# Substitutions in a minibinder against the Kingella kingae arginine repressor

A phenylalanine on a target helix stood out at this site, surrounded by four hydrophobic side chains of the starting binder. The target was the arginine repressor of Kingella kingae, possibly a single domain of it, and the binder was a helical protein of 93 residues. Each effect described rests on a computed interface score, and the structures too were predicted, not measured.

Target sequence: MAWLREILNKQPNIEVTEQGIVNRSMYQYNQLIEWQDINAFELRHYGQYMIIVHTKQPEKYLVQLKAMPHFIAYLNKMTCGQTIFLVLAGYDERTATIFMDYLQEQLTQFQAA

Starting binder: NNYLDEMAEIIAKIVSKIKNPKILGLAALVFAKPYGYSPKEAMEIVKKVMKRLGLYDEKAVEKVREIGEIEDEEEMGKEVDKYFMQAMEEEAQ

Co-folded model of the target and the binder:
């Protein structure tokens, strides 16, 4: 698991906690996305690797946002129908896939509890 | 500035569903920002995007320019959202 720790350290703007994922990976974001609200993860490449977080309650997370994050979420909704993105700056495909698999494992463990 | 035309084309495709000139100008500014363009270059991209989509509005361009020149990133973000919400409110009337 040492290489997983290195992957997580490489992206300090995404923090995995007992309550969920803290997203600081987009401009001025600092938003906790709770495990209970997460349906699935989807890996995409839009110039950078990104993980789309599919939520049961998209409006809950949209109304929390202020200033630039609020506008960015609106733009993402209008352009691709999704509002929650984890930006994996500097990741290659292998590292991005490993990180997404790690997040899926954490979600699965939460759901089993 | 062939590279500015190319970036404007890419951004225009991404934001092609936006029909409000004020929101479009803000969107083009925000999408151009991560690429490190000078304020002048970023505004050229904004204008090109708006023209490509047939939604050029000189008042919107000037406001977006004013917002894009704000040096404090947090304050710039607040002004973006303020102008966005004003544009949305106007559209709803």
């Amino acid at each position: 698991m040492a290489w997983l720790r290195e992957i997580l350290n490489k992206q300090p703007n995404i923090e995995v906690t007992e309550q969920g994922i803290v997203n600081r990976s987009m401009y001025q974001y600092n938003q906790l996305i709770e495990w209970q609200d997460i349906n699935a993860f989807e890996l995409r490449h839009y110039g950078q690797y990104m993980i789309i977080v599919h939520t049961k309650q998209p409006e809950k997370y949209l109304v929390q946002l202020k200033a630039m994050p609020h506008f960015i979420a609106y733009l993402n909704k209008m352009t691709c129908g999704q509002t929650i993105f984890l930006v994996l700056a500097g990741y290659d495909e292998r590292t991005a896939t490993i990180f997404m698999d790690y997040l899926q494992e954490q979600l699965t463990q939460f759901q089993a509890a | 500035n062939n590279y500015l035309d190319e970036m404007a084309e890419i951004i225009a495709k991404i934001v092609s569903k936006i029909k409000n000139p004020k929101i479009l100008g803000l969107a083009a500014l925000v999408f151009a920002k991560p690429y490190g363009y000078s304020p002048k270059e970023a505004m050229e991209i904004v204008k090109k995007v708006m023209k490509r989509l047939g939604l050029y509005d000189e008042k919107a361009v000037e406001k977006v320019r004013e917002i894009g020149e704000i040096e404090d990133e947090e304050e710039m973000g607040k002004e973006v959202d303020k102008y966005f919400m004003q544009a949305m409110e106007e559209e709803a009337q």

That phenylalanine, the target's Phe71, met the binder's Leu26, Val30, Val80 and Phe84. Each trial was compared with the reference, the best design up to that point.

## Trial 1: Asp81 to Glu

Changing Asp81 to Glu in the binder's fifth helix was predicted to boost binding. Asp had hydrogen-bonded to the target's His70 and Ala67 backbone. Glu kept a bond to His70, packed along target residues Met68 to His70, and bonded to the backbone of His70 and Phe71. Its extra methylene probably let the carboxylate reach amides at the start of that helix. The pose also shifted, bringing the binder's first helix against the target's Tyr46 and Gly47. This design became the reference.

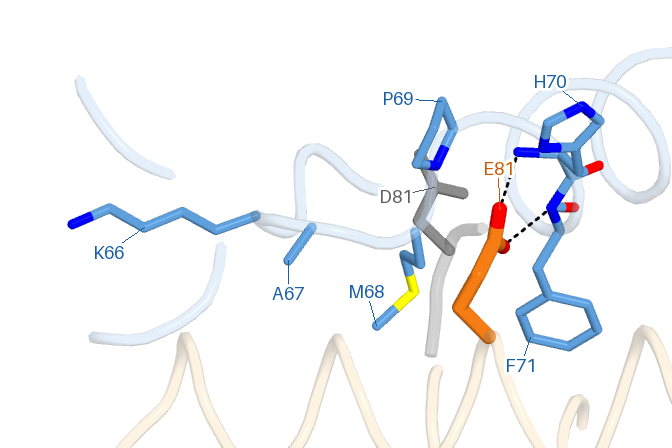
Asp81 to Glu beside target residues Lys66 to Phe71, with the old side chain gray, the new one orange and the target blue. Only one of the repeated predictions is pictured each time, with dashes for its possible hydrogen bonds; a bond that most other predictions lack is treated as absent in the text.

## Trial 2: Glu6 to Leu

Glu6 to Leu, in the first helix, reduced predicted binding. Glu had formed a salt bridge with the target's Arg44 and rested against its Tyr46, whereas Leu found no lasting partner. Losing the charge pair was a likely cause.

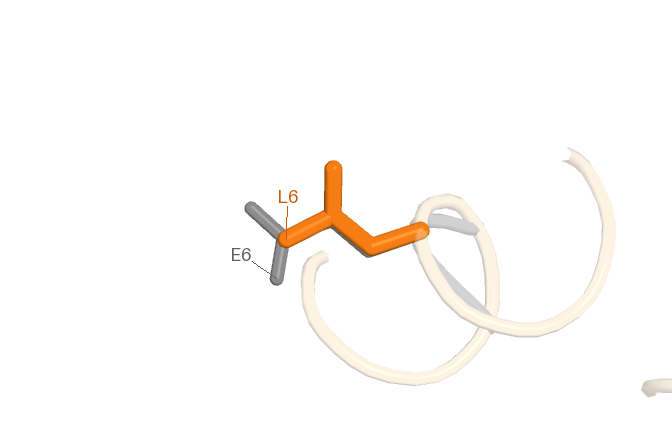
Glu6 to Leu, with the old binder laid onto the new pose and no target residue near enough to draw.

## Trial 3: Glu74 to Phe

The calculation disfavored Glu74 to Phe in the fifth helix. Glu had only grazed the target's Ala67, and Phe made no stable contact. The binder shifted, and its Tyr3 and Glu6 left the target's Tyr46, so the cost may have been indirect.

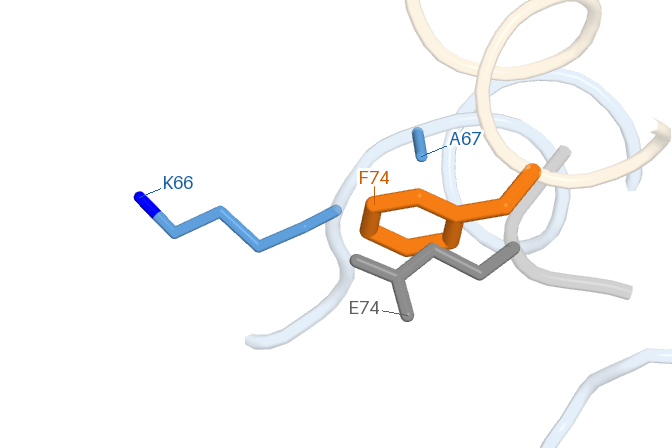
Glu74 to Phe near the target's Lys66 and Ala67.

## Trial 4: Tyr35 to Ala

Tyr35 to Ala, in the second helix, had a negative predicted effect. Tyr had lain against the target's Phe85 and hydrogen-bonded to its Thr83 backbone. Ala, with neither ring nor hydroxyl, did neither. The pose moved as in the previous trial, again giving up first-helix contacts.

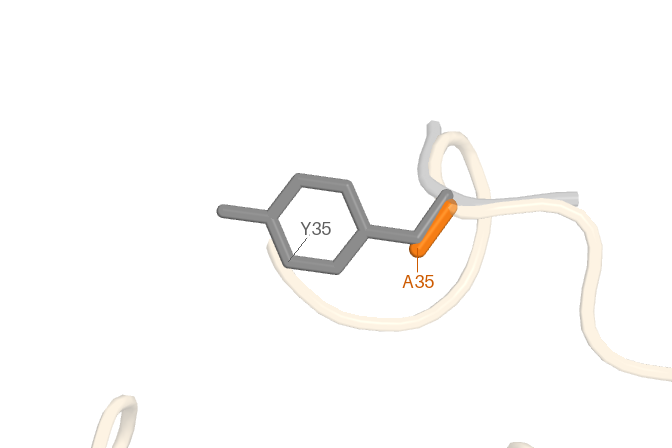
Tyr35 to Ala, with the old binder laid onto the new pose and no target residue within drawing range.

## Trial 5: Ile23 to Trp

Ile23 to Trp, in the second helix, was predicted to diminish binding sharply. Ile had sat against the target's Tyr74. With Trp the binder could not be placed reliably, which suggested that the indole was too bulky for this spot.

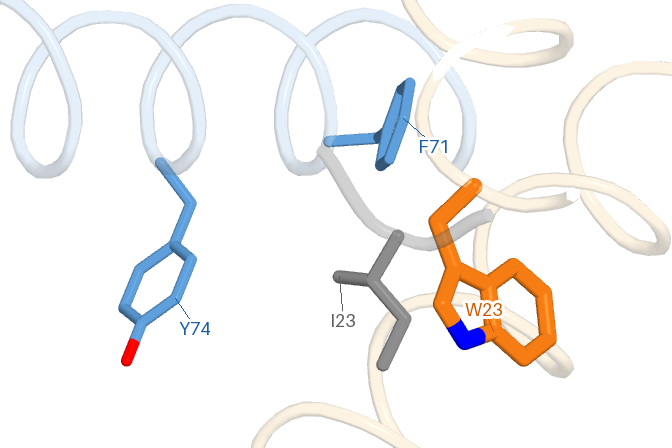
Ile23 to Trp with the target's Phe71 and Tyr74.

## Trial 6: Met88 to Phe

Predicted binding was essentially unchanged by Met88 to Phe in the fifth helix. Both side chains leaned on the target's Tyr74, so either a flexible or an aromatic hydrophobic group seemed adequate. The reference kept Met.

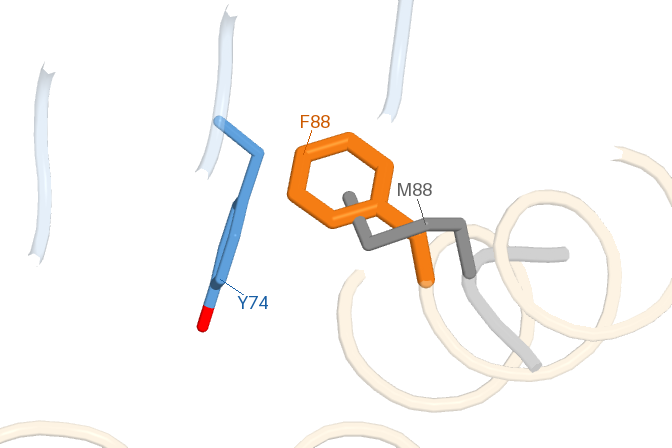
Met88 to Phe next to the target's Tyr74.

## Trial 7: Glu81 to Phe

Glu81 to Phe, in the fifth helix, was strongly disfavored by the calculation. Glu had hydrogen-bonded to the target's His70 and Phe71, and the variant yielded no trustworthy complex. A phenyl ring cannot replace those bonds and may also have crowded the target's backbone.

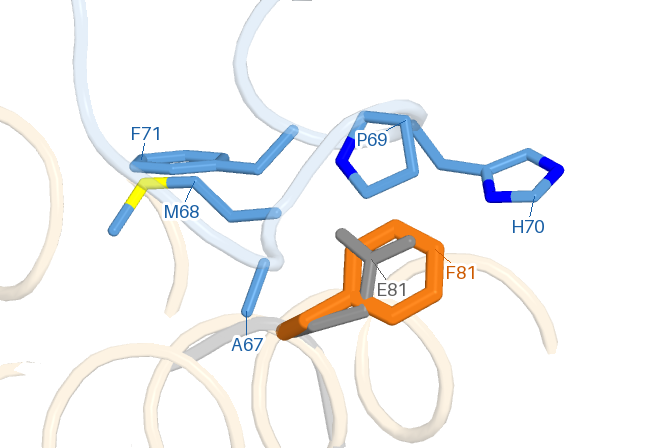
Glu81 to Phe, laid onto the earlier design's pose, with target residues Ala67 to Phe71.

## Trial 8: Ala27 to Asp

Ala27 to Asp, in the second helix, was inferior by the score. Ala had just brushed the target's Phe71 and Leu75, while Asp pressed against both. The closer contact probably buried a carboxylate among nonpolar groups that could not replace its surrounding water.

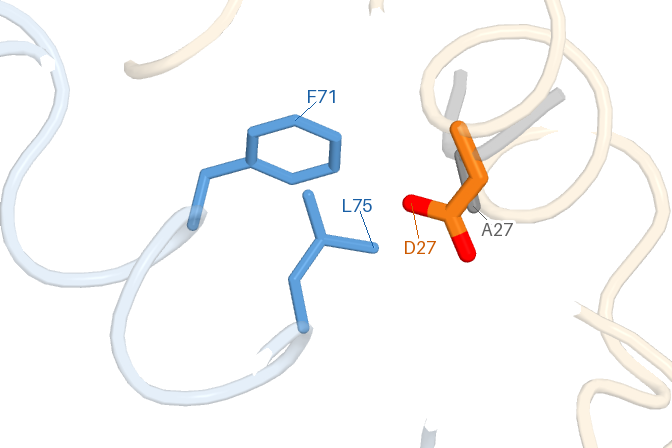
Ala27 to Asp facing the target's Phe71 and Leu75.

## Trial 9: Glu74 to His

The predicted effect of Glu74 to His, in the fifth helix, was negative. His did not retain even Glu's faint contact with the target's Ala67. As with Phe here, the binder shifted and its first helix lost contact with the target's Tyr46 and Gly47. Local contacts did not explain the movement.

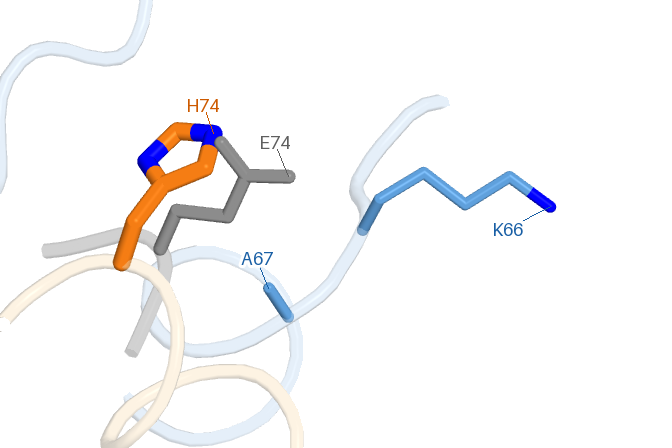
Glu74 to His near the target's Lys66 and Ala67.

## Trial 10: Pro34 to Asn

Pro34 to Asn, in the second helix, greatly improved predicted binding. Pro had packed against the target's Tyr27 and Gln28. Asn formed a backbone-to-backbone hydrogen bond with Tyr27 and another hydrogen bond to the target's Gln82, while the binder's Glu73 gained one to Gln28. Unlike Pro, Asn has a backbone NH and a polar side chain, which plausibly suited these target loops. This became the reference, retaining Glu81.

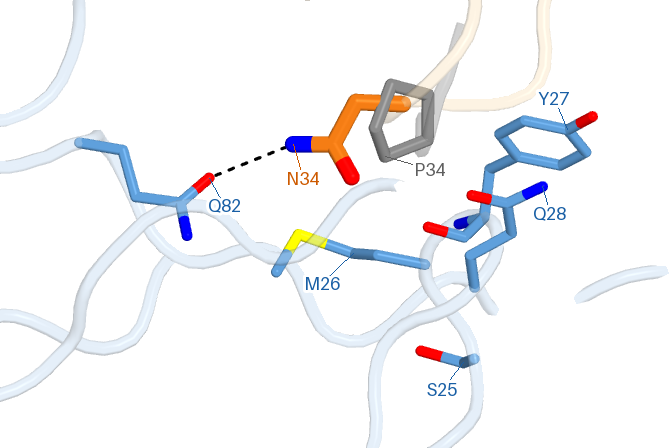
Pro34 to Asn among target residues Ser25 to Gln28 and Gln82.

## Trial 11: Glu81 to Asp

Returning Glu81 to Asp in the fifth helix was predicted to diminish binding greatly. Glu's hydrogen bonds to the target's His70 and Phe71 disappeared, leaving Asp in marginal contact with its Gln28 and Met68. Since the charge was the same, reach appeared to be the deciding property.

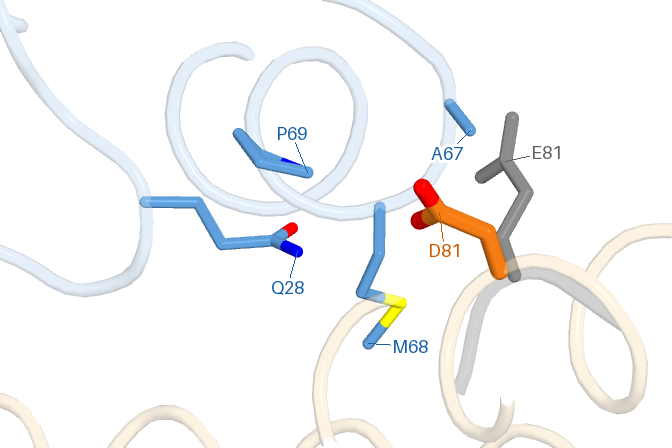
Glu81 to Asp, with the old binder laid onto the new pose, near the target's Gln28 and Ala67 to Pro69.

## Trial 12: Gly77 to Val

Gly77 to Val, in the fifth helix, was disfavored by the calculation. Gly had skimmed the target's Lys66 to Met68 loop, and Val packed against Ala67 and Met68. However, the binder's Lys33 left the target's Tyr27, and Asn34's backbone-to-backbone bond gave way to a different bond with that residue's backbone. The added bulk may have disturbed a close fit.

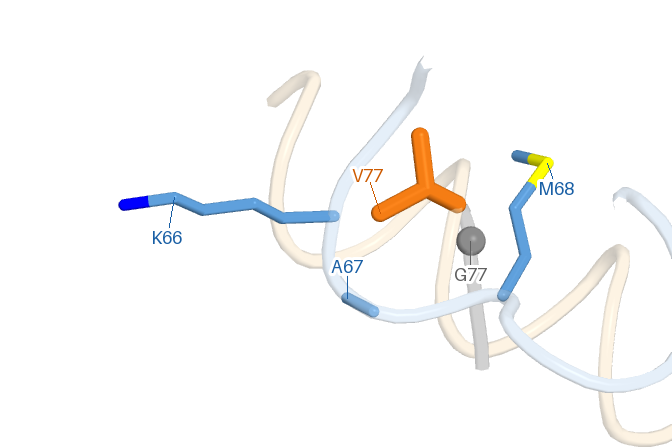
Gly77 to Val beside the target's Lys66, Ala67 and Met68.

## Trial 13: Tyr3 to Asp

Tyr3 to Asp, in the first helix, was far inferior by the score. Both residues packed against the target's Tyr46 and Gly47, and Asp even added a hydrogen bond to the Gly47 backbone. These contacts did not account for the drop, although a small charged group may cover that surface less well than a ring.

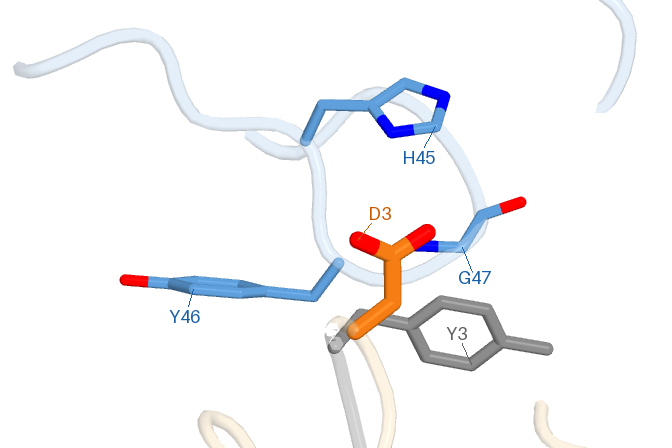
Tyr3 to Asp with the target's His45, Tyr46 and Gly47.

## Trial 14: Ile23 to Ala

Predicted binding was much reduced by Ile23 to Ala in the second helix. Ala lost Ile's contact with the target's Tyr74, and the nearby binder residue Leu26 came away from the target's Phe71. Together with the Trp result, this pointed to a space suited to a medium-sized hydrophobic side chain.

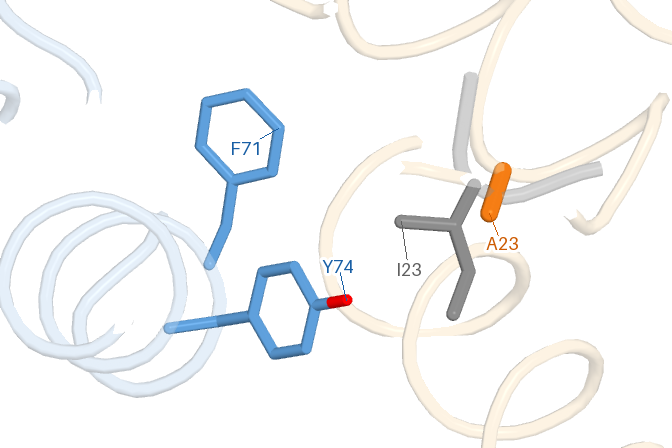
Ile23 to Ala with the target's Phe71 and Tyr74.

## Trial 15: Glu73 to Asn

Glu73 to Asn, in the fifth helix, had a strongly negative predicted effect. Glu had rested on the target's Tyr27, hydrogen-bonded to its Gln28 and formed a salt bridge with its Lys66. Asn packed against and bonded to Tyr27 alone, probably being too short, and lacking the charge, to hold the other partners.

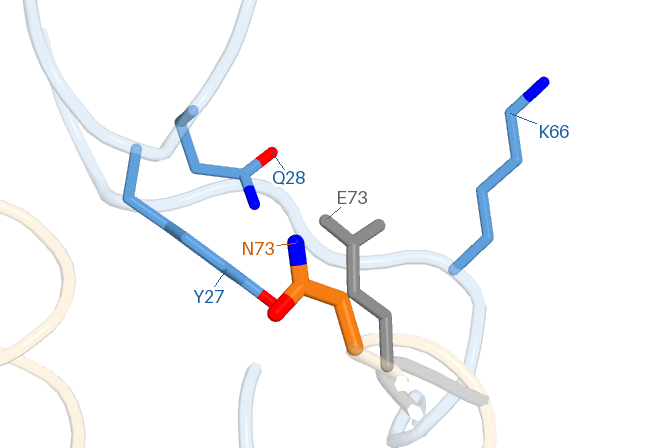
Glu73 to Asn among the target's Tyr27, Gln28 and Lys66.

## Trial 16: Leu26 to Val

Leu26 to Val, in the second helix, was about neutral by the score. The smaller side chain still reached the target's Phe71, apparently preserving enough hydrophobic contact. Leu stayed in the reference.

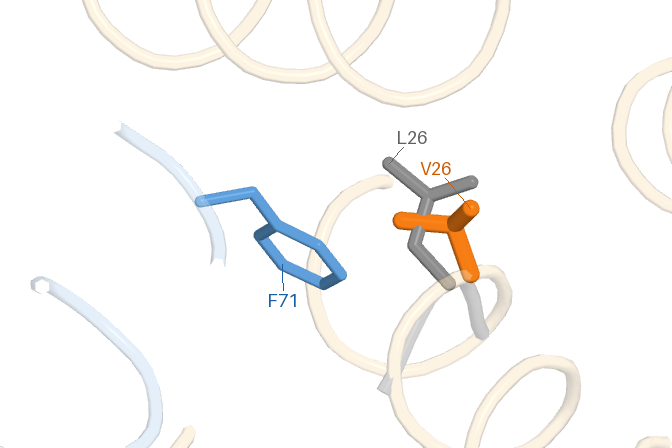
Leu26 to Val against the target's Phe71.

## Trial 17: Glu74 to Tyr

The calculation heavily disfavored Glu74 to Tyr in the fifth helix. Glu had made only glancing contact with the target's Ala67, yet with Tyr no dependable binding arrangement emerged. Every ring tried here had fared worse than Glu, perhaps through added bulk or lost charge, which the contacts could not distinguish.

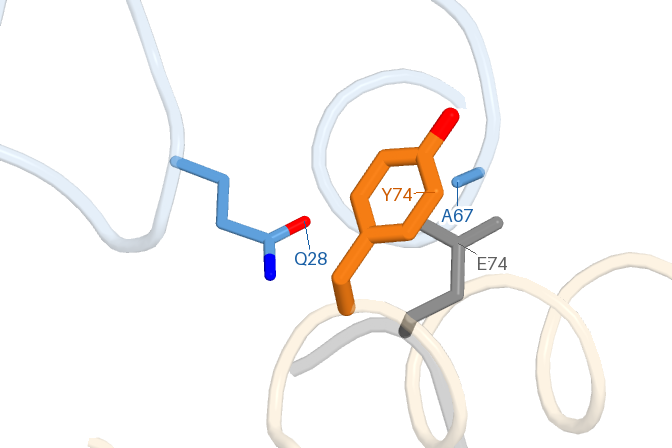
Glu74 to Tyr near the target's Gln28 and Ala67.

## Trial 18: Ile18 to Leu

Ile18 to Leu, in the loop after the first helix, was favored by the calculation. Both isomers packed against the target's Tyr74. With Leu, the binder's Ile14 gained a backbone-to-backbone hydrogen bond with the target's Cys80, and its Lys17 settled against the same residue, while contacts with the target's Thr79 were lost. The different branching may have let the loop seat better. Leu was kept.

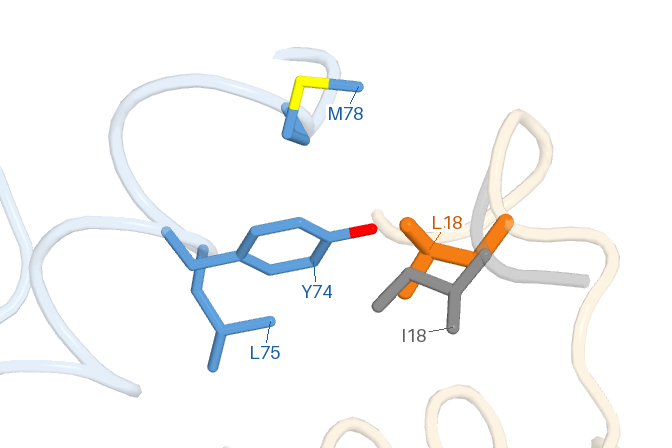
Ile18 to Leu beside the target's Tyr74, Leu75 and Met78.

## The resulting design

The best design combined Asp81 to Glu, Pro34 to Asn and Ile18 to Leu. It was far superior to the start by the score, and its interface was predicted with confidence.

Final binder: NNYLDEMAEIIAKIVSKLKNPKILGLAALVFAKNYGYSPKEAMEIVKKVMKRLGLYDEKAVEKVREIGEIEDEEEMGKEVEKYFMQAMEEEAQ

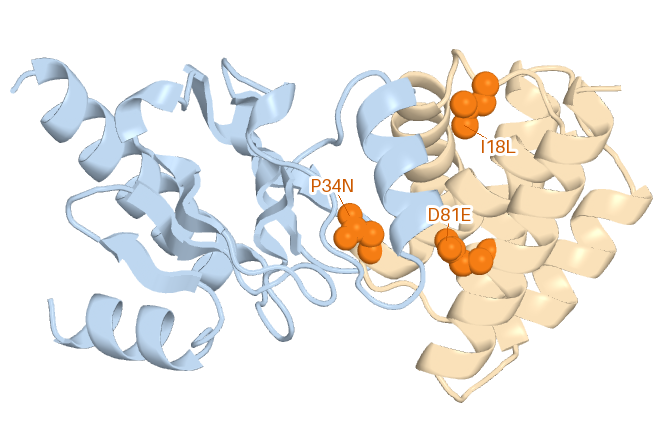
The whole final complex, with the target pale blue, the binder pale orange and side chains that differ from the start as orange spheres.

## What the predictions favor for this target

The predictions favored a hydrophobic face over the target's Met68, Phe71, Tyr74 and Leu75, supplied by binder positions 18, 23, 26, 27, 30, 80, 84 and 88. Leu was preferred to Ile at 18, and the medium-sized Ile to both Ala and Trp at 23. Position 26 tolerated Val, and 88 tolerated Phe.

Around that face, the calculations preferred polar groups with the right reach. These were the binder's Glu81 at the target's His70 and Phe71, Asn34 at its Tyr27 and Gln82, and Glu73 by its Tyr27, Gln28 and Lys66. Farther out, they favored keeping the binder's Tyr3 and Glu6 by the target's Tyr46, and Tyr35 by its Thr83 and Phe85.

On this evidence, a binder should avoid a charge at position 27, added bulk at 77, a ring at 74 or 81, and shorter side chains at 73 or 81. New contacts alone did not ensure better predicted binding, as Asp3, Asp27 and Val77 in the binder each showed.